The binder covers a helical surface of small ribosomal subunit protein bS20 from Enterobacterales. This surface is rich in arginine and lysine, with aromatic and other uncharged side chains set among them. The binder is an antibody Fv, and its VH and VL chains are numbered sequentially rather than by an antibody scheme. Every structure and binding outcome here is computed, and none is measured.

Target sequence: MKSSKKRIKQSEKLRRNNMRRKSMIKTFTKRVLSFLSNKDIEQAKYYFNRVQSILDRFSQKNVIHRNKASRKKSRLSKKINQISKLL

Starting design: VH: EVQLVESGAEVKKPGSSVKVSCMASGGTFSSYAYSWVRQAPGQGLEWMGGIIPISGTANYAQKFQGRVTITADASTSTVYMELSSLRSEDTAVYYCARALTPVVGGFIGSEMAVWGQGTTVTVSS VL: QSALTQPASLSGSPGQSITISCSGSSSDIVDYGIVSWYQQHPGKAPKLIIYDGFEQPSGVSDRLSGSKSGTTASLTISGLQAEDEADYYCSSERGPTSVVFGGGTKLTVL

Structure prediction before any mutation:
């Protein structure tokens, strides 16, 4: 009984934290795009590096599928490179 | 599992310089960011600067710009902090710390997961 | 030299929950996701207890949790115990190349 209640509580905590982690990915992605739209490449690269680190850690924790993480990194990197060339 | 071992305590006169070493053992060295953080007696933590050994890029807190130099030697897995023109208010414990995860894109993170034991530097006239 | 603002001291009784705040301007705290918390017992090096605003390193108690609202990050310690008596520091990345610490909070367990 104690073991079963402990597992349920741990599963609920993991679910809540995975939602926080997904929200964090969205927030940092928005920051990258916002700084790109304001042509602040330095800050865009800063948040992109944070997004990359987060995606790599979260794919290892199975928060996001490895292929989805790679596609998001690639798409953001391309946007940064395109805007950097125009400036 | 990495450990950071700092050099021994130092007693210095005002106007001189001190160079503290921080050797990383038991883990990967070059791809992590390393920070130097000091703490004066009875005071809080103060970030001085950091380095990413693989790129050689060092960054310094504005307060210490011009007086602090942070370097790395990959062959010995050692990070150094040199503080010049010492004053009595530089009396503190000097910690080195390593970031939690390897560096991505030349960024200094604030998640300092591994800490040295601290080096006491006393500046007395 | 803008610093992250923490209360200088807080106290609580065993078994209570306590929350330590860490606030700054938008220029000092960009996002709760880059805030870390450190615990320091007397004579010891700081220990990372929270990173990315809410994540816990291996070996850190579930009683410690991080959260945020606006430009204020919070560390909550539930079920207060004697060993929680320590100094607590928040830190944040200030732009791409620098780190700032809060002034620290001395937590006393009465």
């Amino acid at each position: 009984m104690k073991s079963s209640k402990k597992r349920i509580k741990q599963s609920e905590k993991l679910r809540r934290n995975n939602m926080r982690r997904k929200s964090m990915i969205k927030t940092f992605t928005k920051r990258v795009l916002s700084f790109l739209s304001n042509k602040d490449i330095e800050q865009a690269k800063y948040y992109f590096n944070r997004v990359q680190s987060i995606l790599d850690r979260f794919s290892q924790k199975n928060v996001i599928h490895r292929n989805k993480a790679s596609r998001k990194k690639s798409r953001l990197s391309k946007k940064i490179n395109q805007i950097s060339k125009l400036l | 599992e990495v450990q950071l071992v700092e050099s021994g305590a130092e007693v210095k006169k005002p106007g001189s310089s001190v160079k503290v070493s921080c050797m990383a053992s038991g883990g990967t060295f070059s791809s992590y960011a390393y920070s130097w953080v000091r703490q004066a007696p009875g005071q809080g933590l103060e970030w001085m600067g950091g380095i990413i050994p693989i790129s050689g890029t060092a960054n310094y807190a504005q307060k210490f710009q011009g007086r602090v130099t942070i370097t790395a030697d990959a062959s010995t897995s050692t990070v150094y902090m040199e503080l010049s023109s010492l004053r009595s208010e530089d009396t503190a414990v000097y910690y080195c710390a390593r970031a939690l995860t390897p560096v991505v894109g030349g960024f200094i993170g604030s998640e300092m997961a591994v800490w040295g034991q601290g080096t006491t530097v006393t500046v007395s006239s | 030299q803008s610093a992250l603002t923490q209360p200088a001291s807080l106290s609580g009784s065993p078994g209570q929950s306590i929350t330590i705040s860490c606030s700054g301007s938008s220029s000092d705290i960009v996002d709760y996701g880059i805030v870390s918390w450190y615990q320091q017992h007397p004579g010891k090096a700081p220990k990372l207890i929270i990173y990315d605003g809410f994540e816990q390193p291996s070996g850190v108690s579930d009683r410690l949790s991080g959260s945020k609202s606006g430009t204020t990050a919070s560390l909550t310690i539930s079920g207060l115990q004697a060993e929680d008596e320590a100094d607590y520091y928040c830190s944040s990345e200030r732009g791409p190349t620098s780190v700032v610490f809060g002034g620290g909070t001395k937590l006393t367990v009465l």

Binder residues always carry VH or VL, and all others belong to the target. In the starting model, VH CDR-H3 lies along the stretch from Tyr46 to Arg57, while VL CDR-L1 meets Phe28 and Arg31, CDR-L2 spans Asn17 to Met24, and CDR-L3 reaches Tyr46 and Arg50. Each variant is built on and compared with the current lead, initially the starting design.

What happens when VH Phe107 is changed to Asn and VL Glu55 to Lys?

Result: The variant is predicted to bind much more weakly. VH Phe107 rests against Tyr46, Asn49 and Arg50, and VL Glu55 forms a salt bridge with Arg21. The variant cannot be placed reliably, so its contacts are unknown, but asparagine offers less packing surface and lysine would probably repel Arg21.

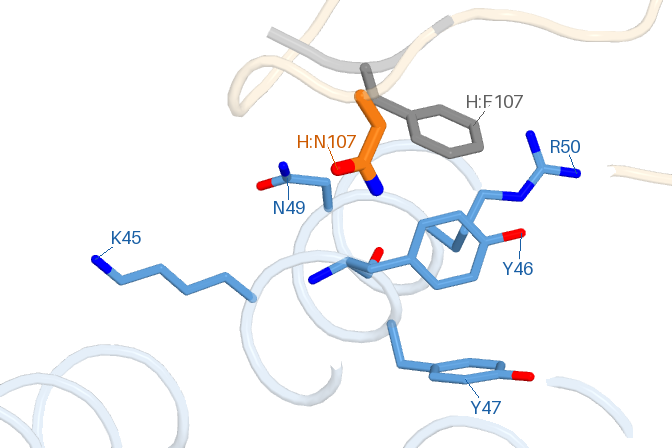
VH Phe107 to Asn is overlaid on the earlier pose near Tyr46, Asn49 and Arg50, with the old side chain gray, the new one orange and target residues blue. Dashes in these pictures mark polar contacts in a single prediction; only those that persist from model to model count as bonds in the text.

What is the effect of VL Asp31 to Asn, VL Gly33 to Tyr, VL Phe54 to Gln and VL Glu55 to Gly?

Result: Much weaker binding is predicted, with no dependable binding geometry. The mutations remove the charges that pair with Arg31 and Arg21, along with the ring lying across Asn17, Arg20, Arg21 and Met24. They also add bulk where the VL Gly33 backbone hydrogen-bonds to Arg50. Any of these could contribute.

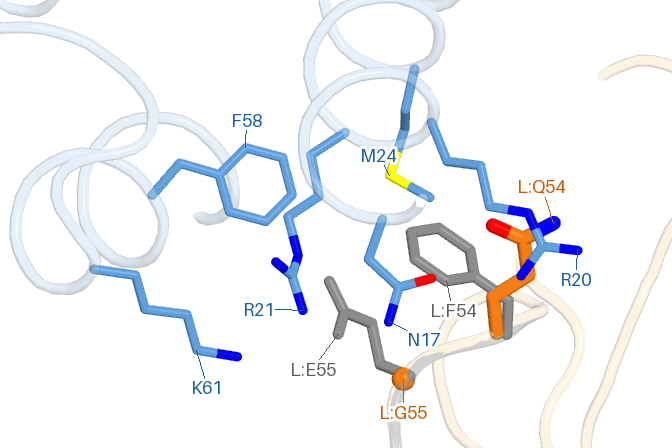
VL Phe54 to Gln and VL Glu55 to Gly are overlaid on the earlier pose beside Asn17, Arg20, Arg21 and Met24.

How does the design respond to VH Ile108 to Pro with VL Asp31 to Leu?

Result: This variant is predicted to bind more tightly and becomes the current lead, carrying both mutations forward. VL Leu31 gives up the aspartate's salt bridge to Arg31 and only grazes Thr27 and Phe28. However, VL Asp28 now pairs with Arg31, and VL Tyr32 settles against Thr27 and Arg31, while VH Glu111 loses its bridge to Arg50. Neither residue at VH 108 makes steady target contact. The gain may come from a rearranged CDR-L1 or from proline stiffening CDR-H3.

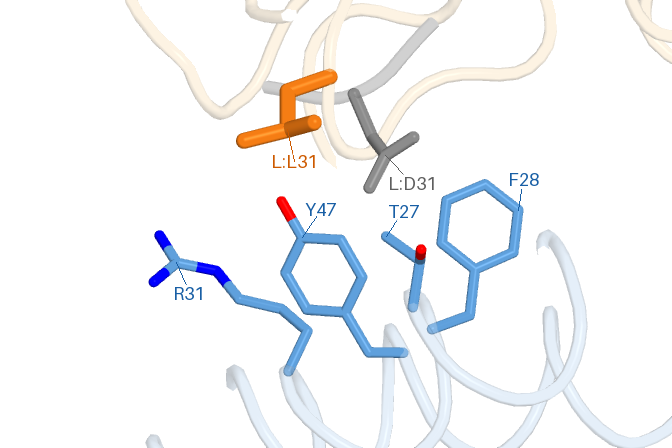
VL Asp31 to Leu is shown with Thr27, Phe28, Arg31 and Tyr47.

What follows from VH Phe107 to Tyr, VL Tyr32 to Gln, VL Gly33 to Tyr and VL Gln56 to Asp?

Result: The variant is predicted to bind more weakly. VL Tyr32 contacts Thr27, Phe28, Arg31, Tyr47 and Arg50, whereas glutamine holds none of them, a loss that the new VL Tyr33 apparently cannot offset by packing on Met24, Thr27 and Phe28. VL Asp56 drops the glutamine's hydrogen bond to Lys13, and the salt bridges from VL Asp62 to Lys13 and VL Asp28 to Arg31 disappear. VH Tyr107 keeps the old ring's contacts except Ser53.

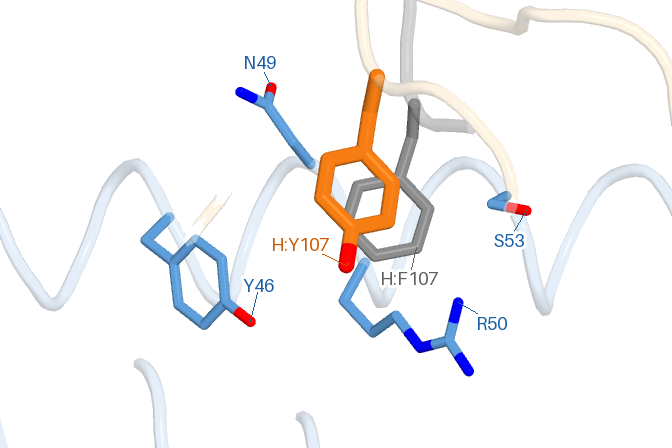
VH Phe107 to Tyr is shown with Tyr46, Asn49, Arg50 and Ser53.

What about VH Ile54 to Ser, VH Pro102 to Arg, VH Gly106 to Ile and VH Phe107 to Tyr?

Result: The variant is predicted to bind much more tightly, and all four mutations pass into the current lead. Where glycine makes no lasting contact, VH Ile106 packs against Lys45 and Tyr46 and hydrogen-bonds to Asn49 through its backbone. VH Tyr107 retains the ring's packing and adds a hydrogen bond to Arg50, while VH Val104 gains contact with Asn49, Gln52 and Ser53. VH 54 and VH 102 have no steady target contact before or after. A closer CDR-H3 fit plausibly outweighs the VL contacts lost at Thr27, Arg31 and Tyr46, though no single mutation can be credited.

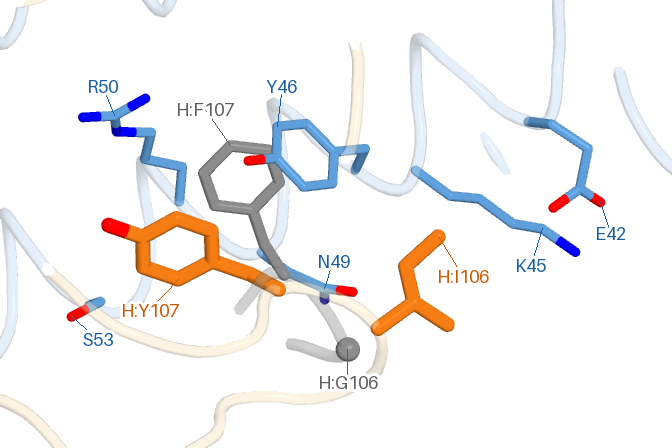
VH Phe107 to Tyr and VH Gly106 to Ile are shown near Lys45, Tyr46, Asn49 and Arg50, with the old binder overlaid on the new pose.

How do VH Val104 to Gly and VL Phe54 to Leu affect binding?

Result: Binding is predicted to be much weaker. Glycine merely brushes Asn49, where valine packs on Asn49, Gln52 and Ser53. Leucine keeps Arg20 and Arg21 but no longer reaches Asn17. VH Ile106 also loses its Tyr46 packing and Asn49 hydrogen bond, and VH Tyr107 leaves Ser53, suggesting that the whole loop loosens.

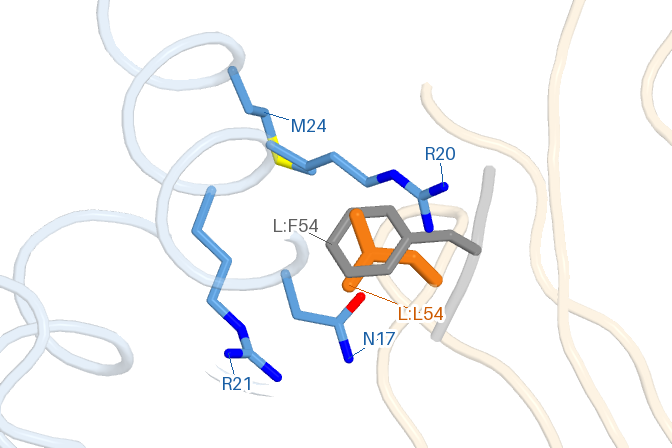
VL Phe54 to Leu is shown with Asn17, Arg20, Arg21 and Met24.

What comes of VH Ile106 to Val, VL Ile34 to Ser, VL Phe54 to Tyr and VL Glu55 to Ala?

Result: This combination is predicted to bind much more weakly, and its position on the target is uncertain. Valine shortens the side chain lying on Lys45 and Tyr46, serine removes hydrophobic bulk from Phe28 and Arg50, and alanine cannot pair with Arg21. These likely costs obscure any effect of the tyrosine.

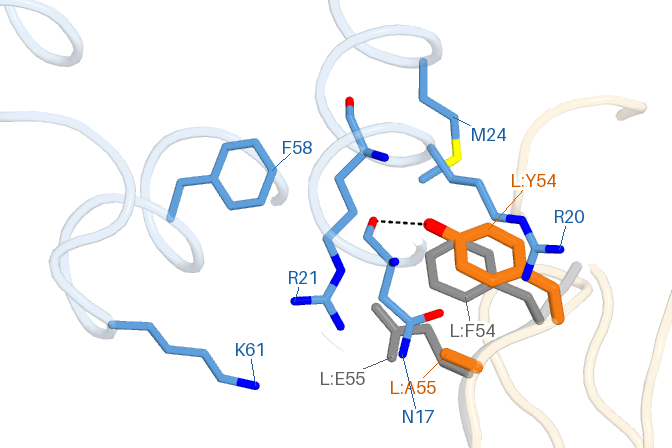
VL Phe54 to Tyr and VL Glu55 to Ala are shown with Asn17, Arg20, Arg21 and Met24.

How does VH Gly105 to Ser fare alongside VL Phe54 to Tyr?

Result: The pair is predicted to bind much more weakly, with no trustworthy model of the complex. VH Gly105 only skims Asn49, and VL Phe54 covers Asn17, Arg20 and Arg21. The contacts do not explain so large a loss from such small additions. The loop may need glycine's backbone freedom, or the ring's site may not suit a hydroxyl.

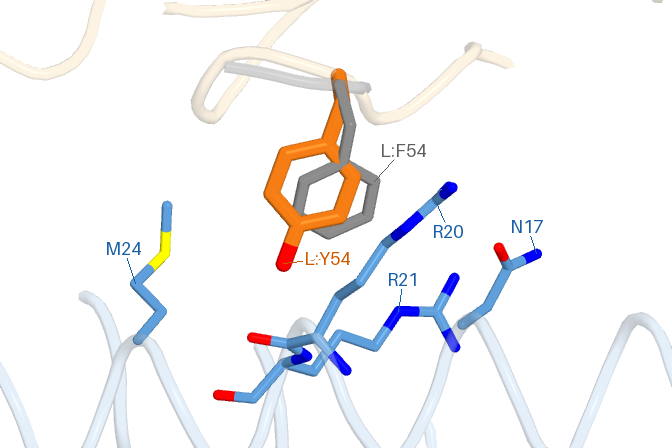
VL Phe54 to Tyr is shown beside Asn17, Arg20, Arg21 and Met24.

What do VH Tyr107 to Ile and VL Tyr32 to Gln do?

Result: The prediction is for much weaker binding. Isoleucine still touches Tyr46 and Asn49 but loses Ser53 and both the packing and the hydrogen bond at Arg50. VH Val104 leaves Ser53 and VH Ile106 loses its Asn49 bond, although VH Thr101 gains one to Arg57. Since VL Gln32, like the tyrosine, packs on and hydrogen-bonds to Arg31, the missing VH ring is the likelier cause.

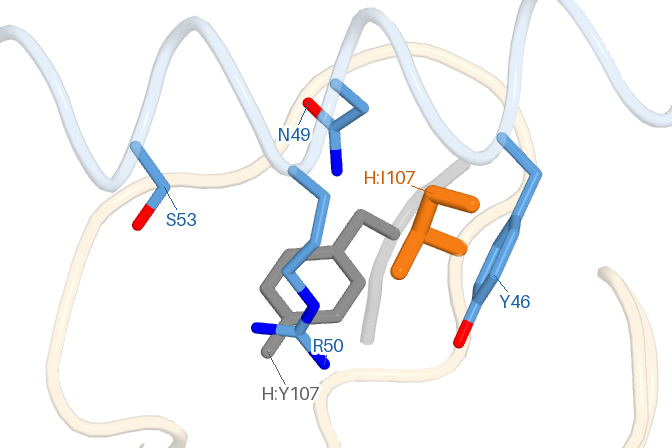
VH Tyr107 to Ile is shown with Tyr46, Asn49, Arg50 and Ser53.

What happens with VH Ile106 to Leu, VL Ile34 to Trp, VL Glu55 to Trp and VL Thr97 to Val?

Result: The variant is predicted to bind much more weakly and finds no convincing placement. Tryptophan may be too large for the space VL Ile34 fills against Phe28 and Arg50, and at VL 55 it removes the charge facing Arg21. The subtler mutations both alter side chains that rest on Tyr46, with effects that cannot be separated.

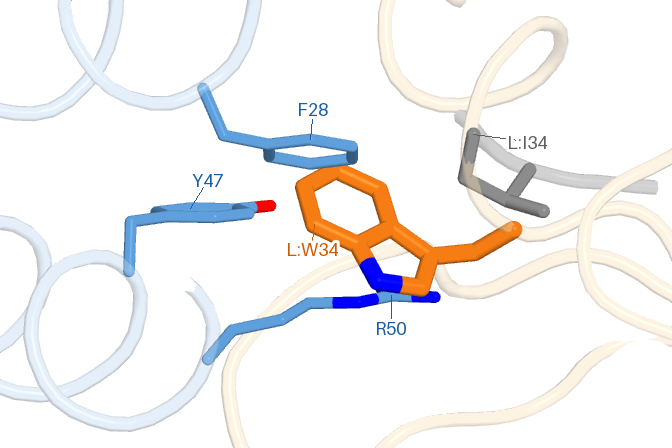
VL Ile34 to Trp is overlaid on the earlier pose near Phe28, Tyr47 and Arg50.

What is the outcome of VH Ile106 to Thr with VH Tyr107 to Ser?

Result: Much weaker binding is predicted. Threonine retains only a glancing touch on Asn49, losing the isoleucine's packing on Lys45 and Tyr46 and its backbone hydrogen bond. Serine keeps none of the tyrosine's contacts. Small polar side chains appear unable to cover this patch, and a hydroxyl without the ring probably cannot reach Arg50.

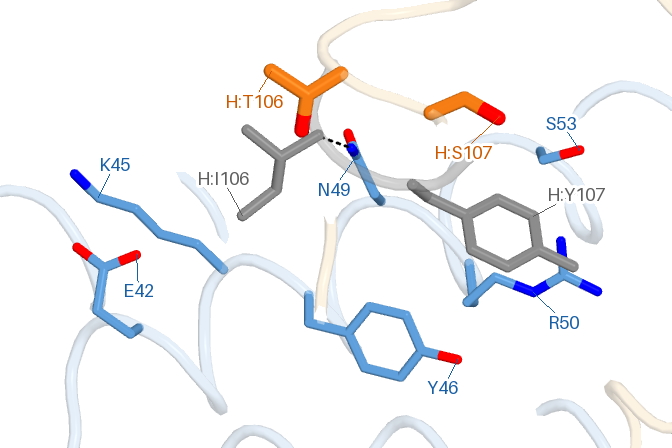
VH Tyr107 to Ser and VH Ile106 to Thr are shown with Lys45, Tyr46, Asn49, Arg50 and Ser53.

How does the design take VH Pro108 to Leu and VL Pro96 to Leu?

Result: It is predicted to bind much more weakly. Both prolines sit against Tyr46 in the current lead. VH Leu108 loses that contact, while VL Leu96 keeps it and trades Gln43 for Glu42. VH Ile106 loses its Asn49 bond and VL Tyr32 its packing on Arg31. A restored salt bridge from VH Glu111 to Arg50 and new CDR-L1 backbone bonds to Arg31 and Tyr47 do not compensate, perhaps because the prolines hold the loops in shape.

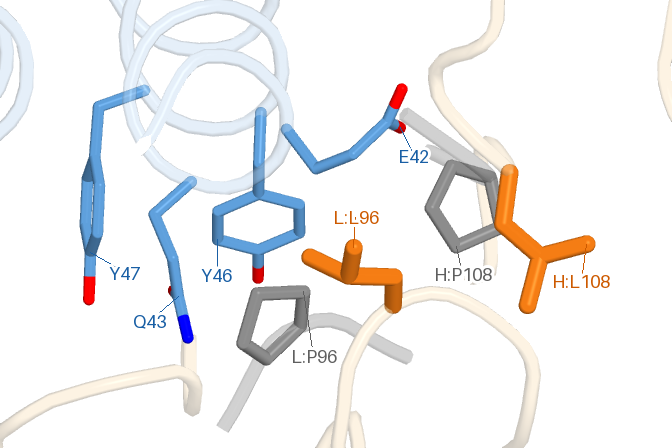
VL Pro96 to Leu and VH Pro108 to Leu are shown with Glu42, Gln43, Tyr46 and Tyr47.

What do VH Val104 to Gly, VH Gly105 to Lys, VH Tyr107 to Phe and VH Pro108 to Ser produce together?

Result: This variant is predicted to bind more weakly. Glycine gives up the valine's packing, lysine skims Asn49 just as VH Gly105 does, and phenylalanine retains only slight contact with Tyr46. VH Ser108 exchanges Tyr46 packing for a hydrogen bond to Arg50. That bond may soften the loss, along with new contacts from VH Glu111 to Arg50, VH Ile106 to Asn49 and VL Tyr32 to Tyr47.

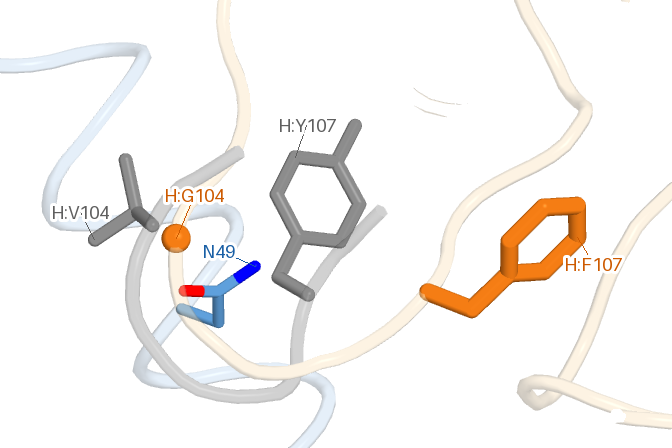
VH Tyr107 to Phe and VH Val104 to Gly are shown near Asn49, with the old binder overlaid on the new pose.

What is the effect of VL Ile34 to Leu, VL Asp52 to Ser, VL Phe54 to Arg and VL Glu55 to Tyr?

Result: Binding is predicted to be much weaker, and the geometry is unresolved. The acids that pair with Arg57 and Arg21 are gone, and an arginine replaces the ring beside Arg20 and Arg21. Charge repulsion is a plausible cause, though leucine may also fit differently against Phe28 and Arg50.

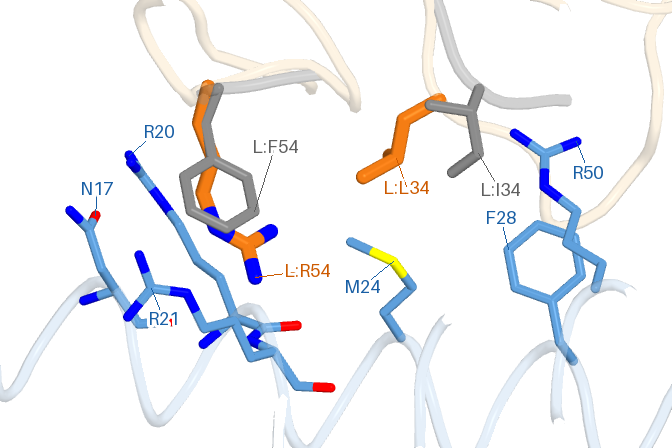
VL Phe54 to Arg and VL Ile34 to Leu are overlaid on the earlier pose near Arg20, Arg21, Phe28 and Arg50.

What follows from VH Ile106 to Gly, VL Tyr32 to Phe, VL Glu55 to Asp and VL Thr97 to Ile?

Result: The variant is predicted to bind much more weakly. VH Gly106 and VL Ile97 make no steady target contact, so both positions release Tyr46, and VL Phe32 shifts from Arg31 to Tyr47. VH Val104 loses Asn49 and VH Tyr107 loses Ser53, though the VH Gly105 backbone now bonds to Asn49. VL Asp55 keeps the Arg21 salt bridge and adds one to Lys61, so lost packing seems a likelier cause than the shorter acid.

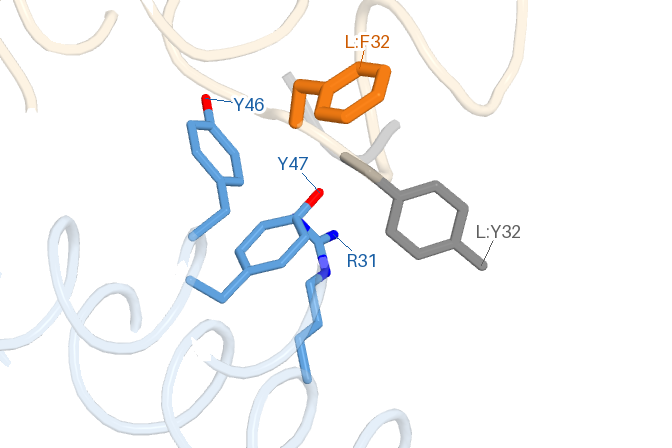
VL Tyr32 to Phe is shown with Arg31, Tyr46 and Tyr47, with the old binder overlaid on the new pose.

How do VH Ile106 to Phe and VH Pro108 to Met fare?

Result: The pair is predicted to bind more weakly. Despite its size, phenylalanine only grazes Tyr46 and Asn49, without the isoleucine's Lys45 packing or backbone hydrogen bond. Methionine loses the proline's contact with Tyr46. Shape appears to matter here more than hydrophobic bulk.

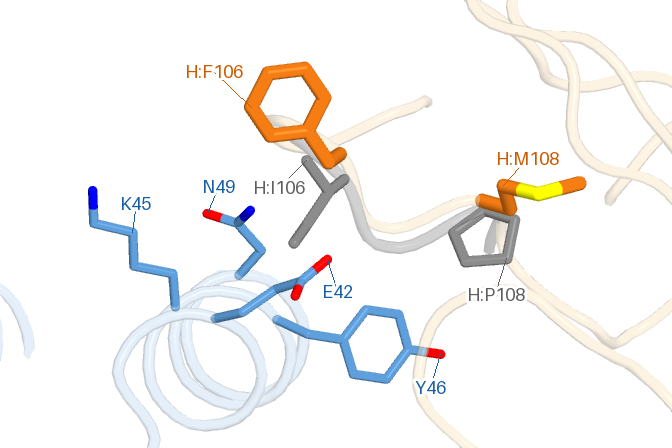
VH Ile106 to Phe and VH Pro108 to Met are shown with Glu42, Lys45, Tyr46 and Asn49.

The best design overall carries VH Ile54 to Ser, VH Pro102 to Arg, VH Gly106 to Ile, VH Phe107 to Tyr, VH Ile108 to Pro and VL Asp31 to Leu. It is predicted to bind much more tightly than the starting design, with moderate confidence in the modelled interface.

Final design: VH: EVQLVESGAEVKKPGSSVKVSCMASGGTFSSYAYSWVRQAPGQGLEWMGGIIPSSGTANYAQKFQGRVTITADASTSTVYMELSSLRSEDTAVYYCARALTRVVGIYPGSEMAVWGQGTTVTVSS VL: QSALTQPASLSGSPGQSITISCSGSSSDIVLYGIVSWYQQHPGKAPKLIIYDGFEQPSGVSDRLSGSKSGTTASLTISGLQAEDEADYYCSSERGPTSVVFGGGTKLTVL

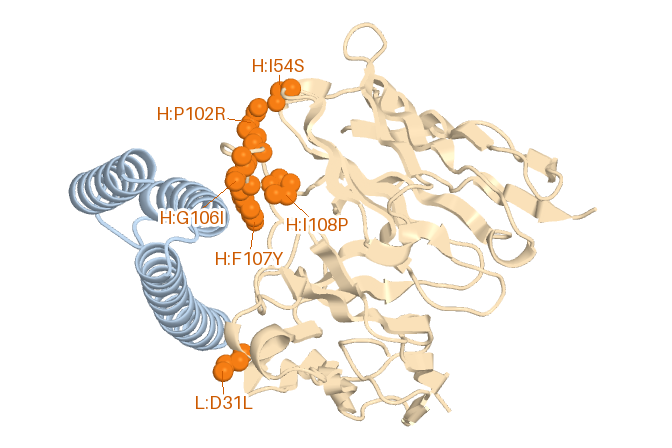
The whole final complex is shown with the target pale blue, the binder pale orange and side chains that differ from the start as orange spheres.

The predictions favor close packing around Tyr46, Asn49, Arg50 and Ser53. CDR-H3 supplies it with valine at VH 104, isoleucine at VH 106, a tyrosine at VH 107 that also hydrogen-bonds to Arg50, and proline at VH 108. VL Glu93, VL Pro96 and VL Thr97 join them at Tyr46. Elsewhere, the models favor VL Tyr32 against Arg31, VL Ile34 against Phe28 and Arg50, and VL Phe54 across Asn17, Arg20 and Arg21. Acids at VL 52, VL 55, VL 62 and VL 93 meet Arg57, Arg21, Lys13 and Arg50, respectively, while the acid at VL 31 appears dispensable.

The predictions argue against shrinking the CDR-H3 packing residues, replacing the prolines beside Tyr46, adding bulk at VL 34, and stripping acids from CDR-L2 or making it positive. Because every variant combines mutations, these preferences are inferences, firmest where repeated outcomes and modelled contacts agree, as at VH 106 and VH 107.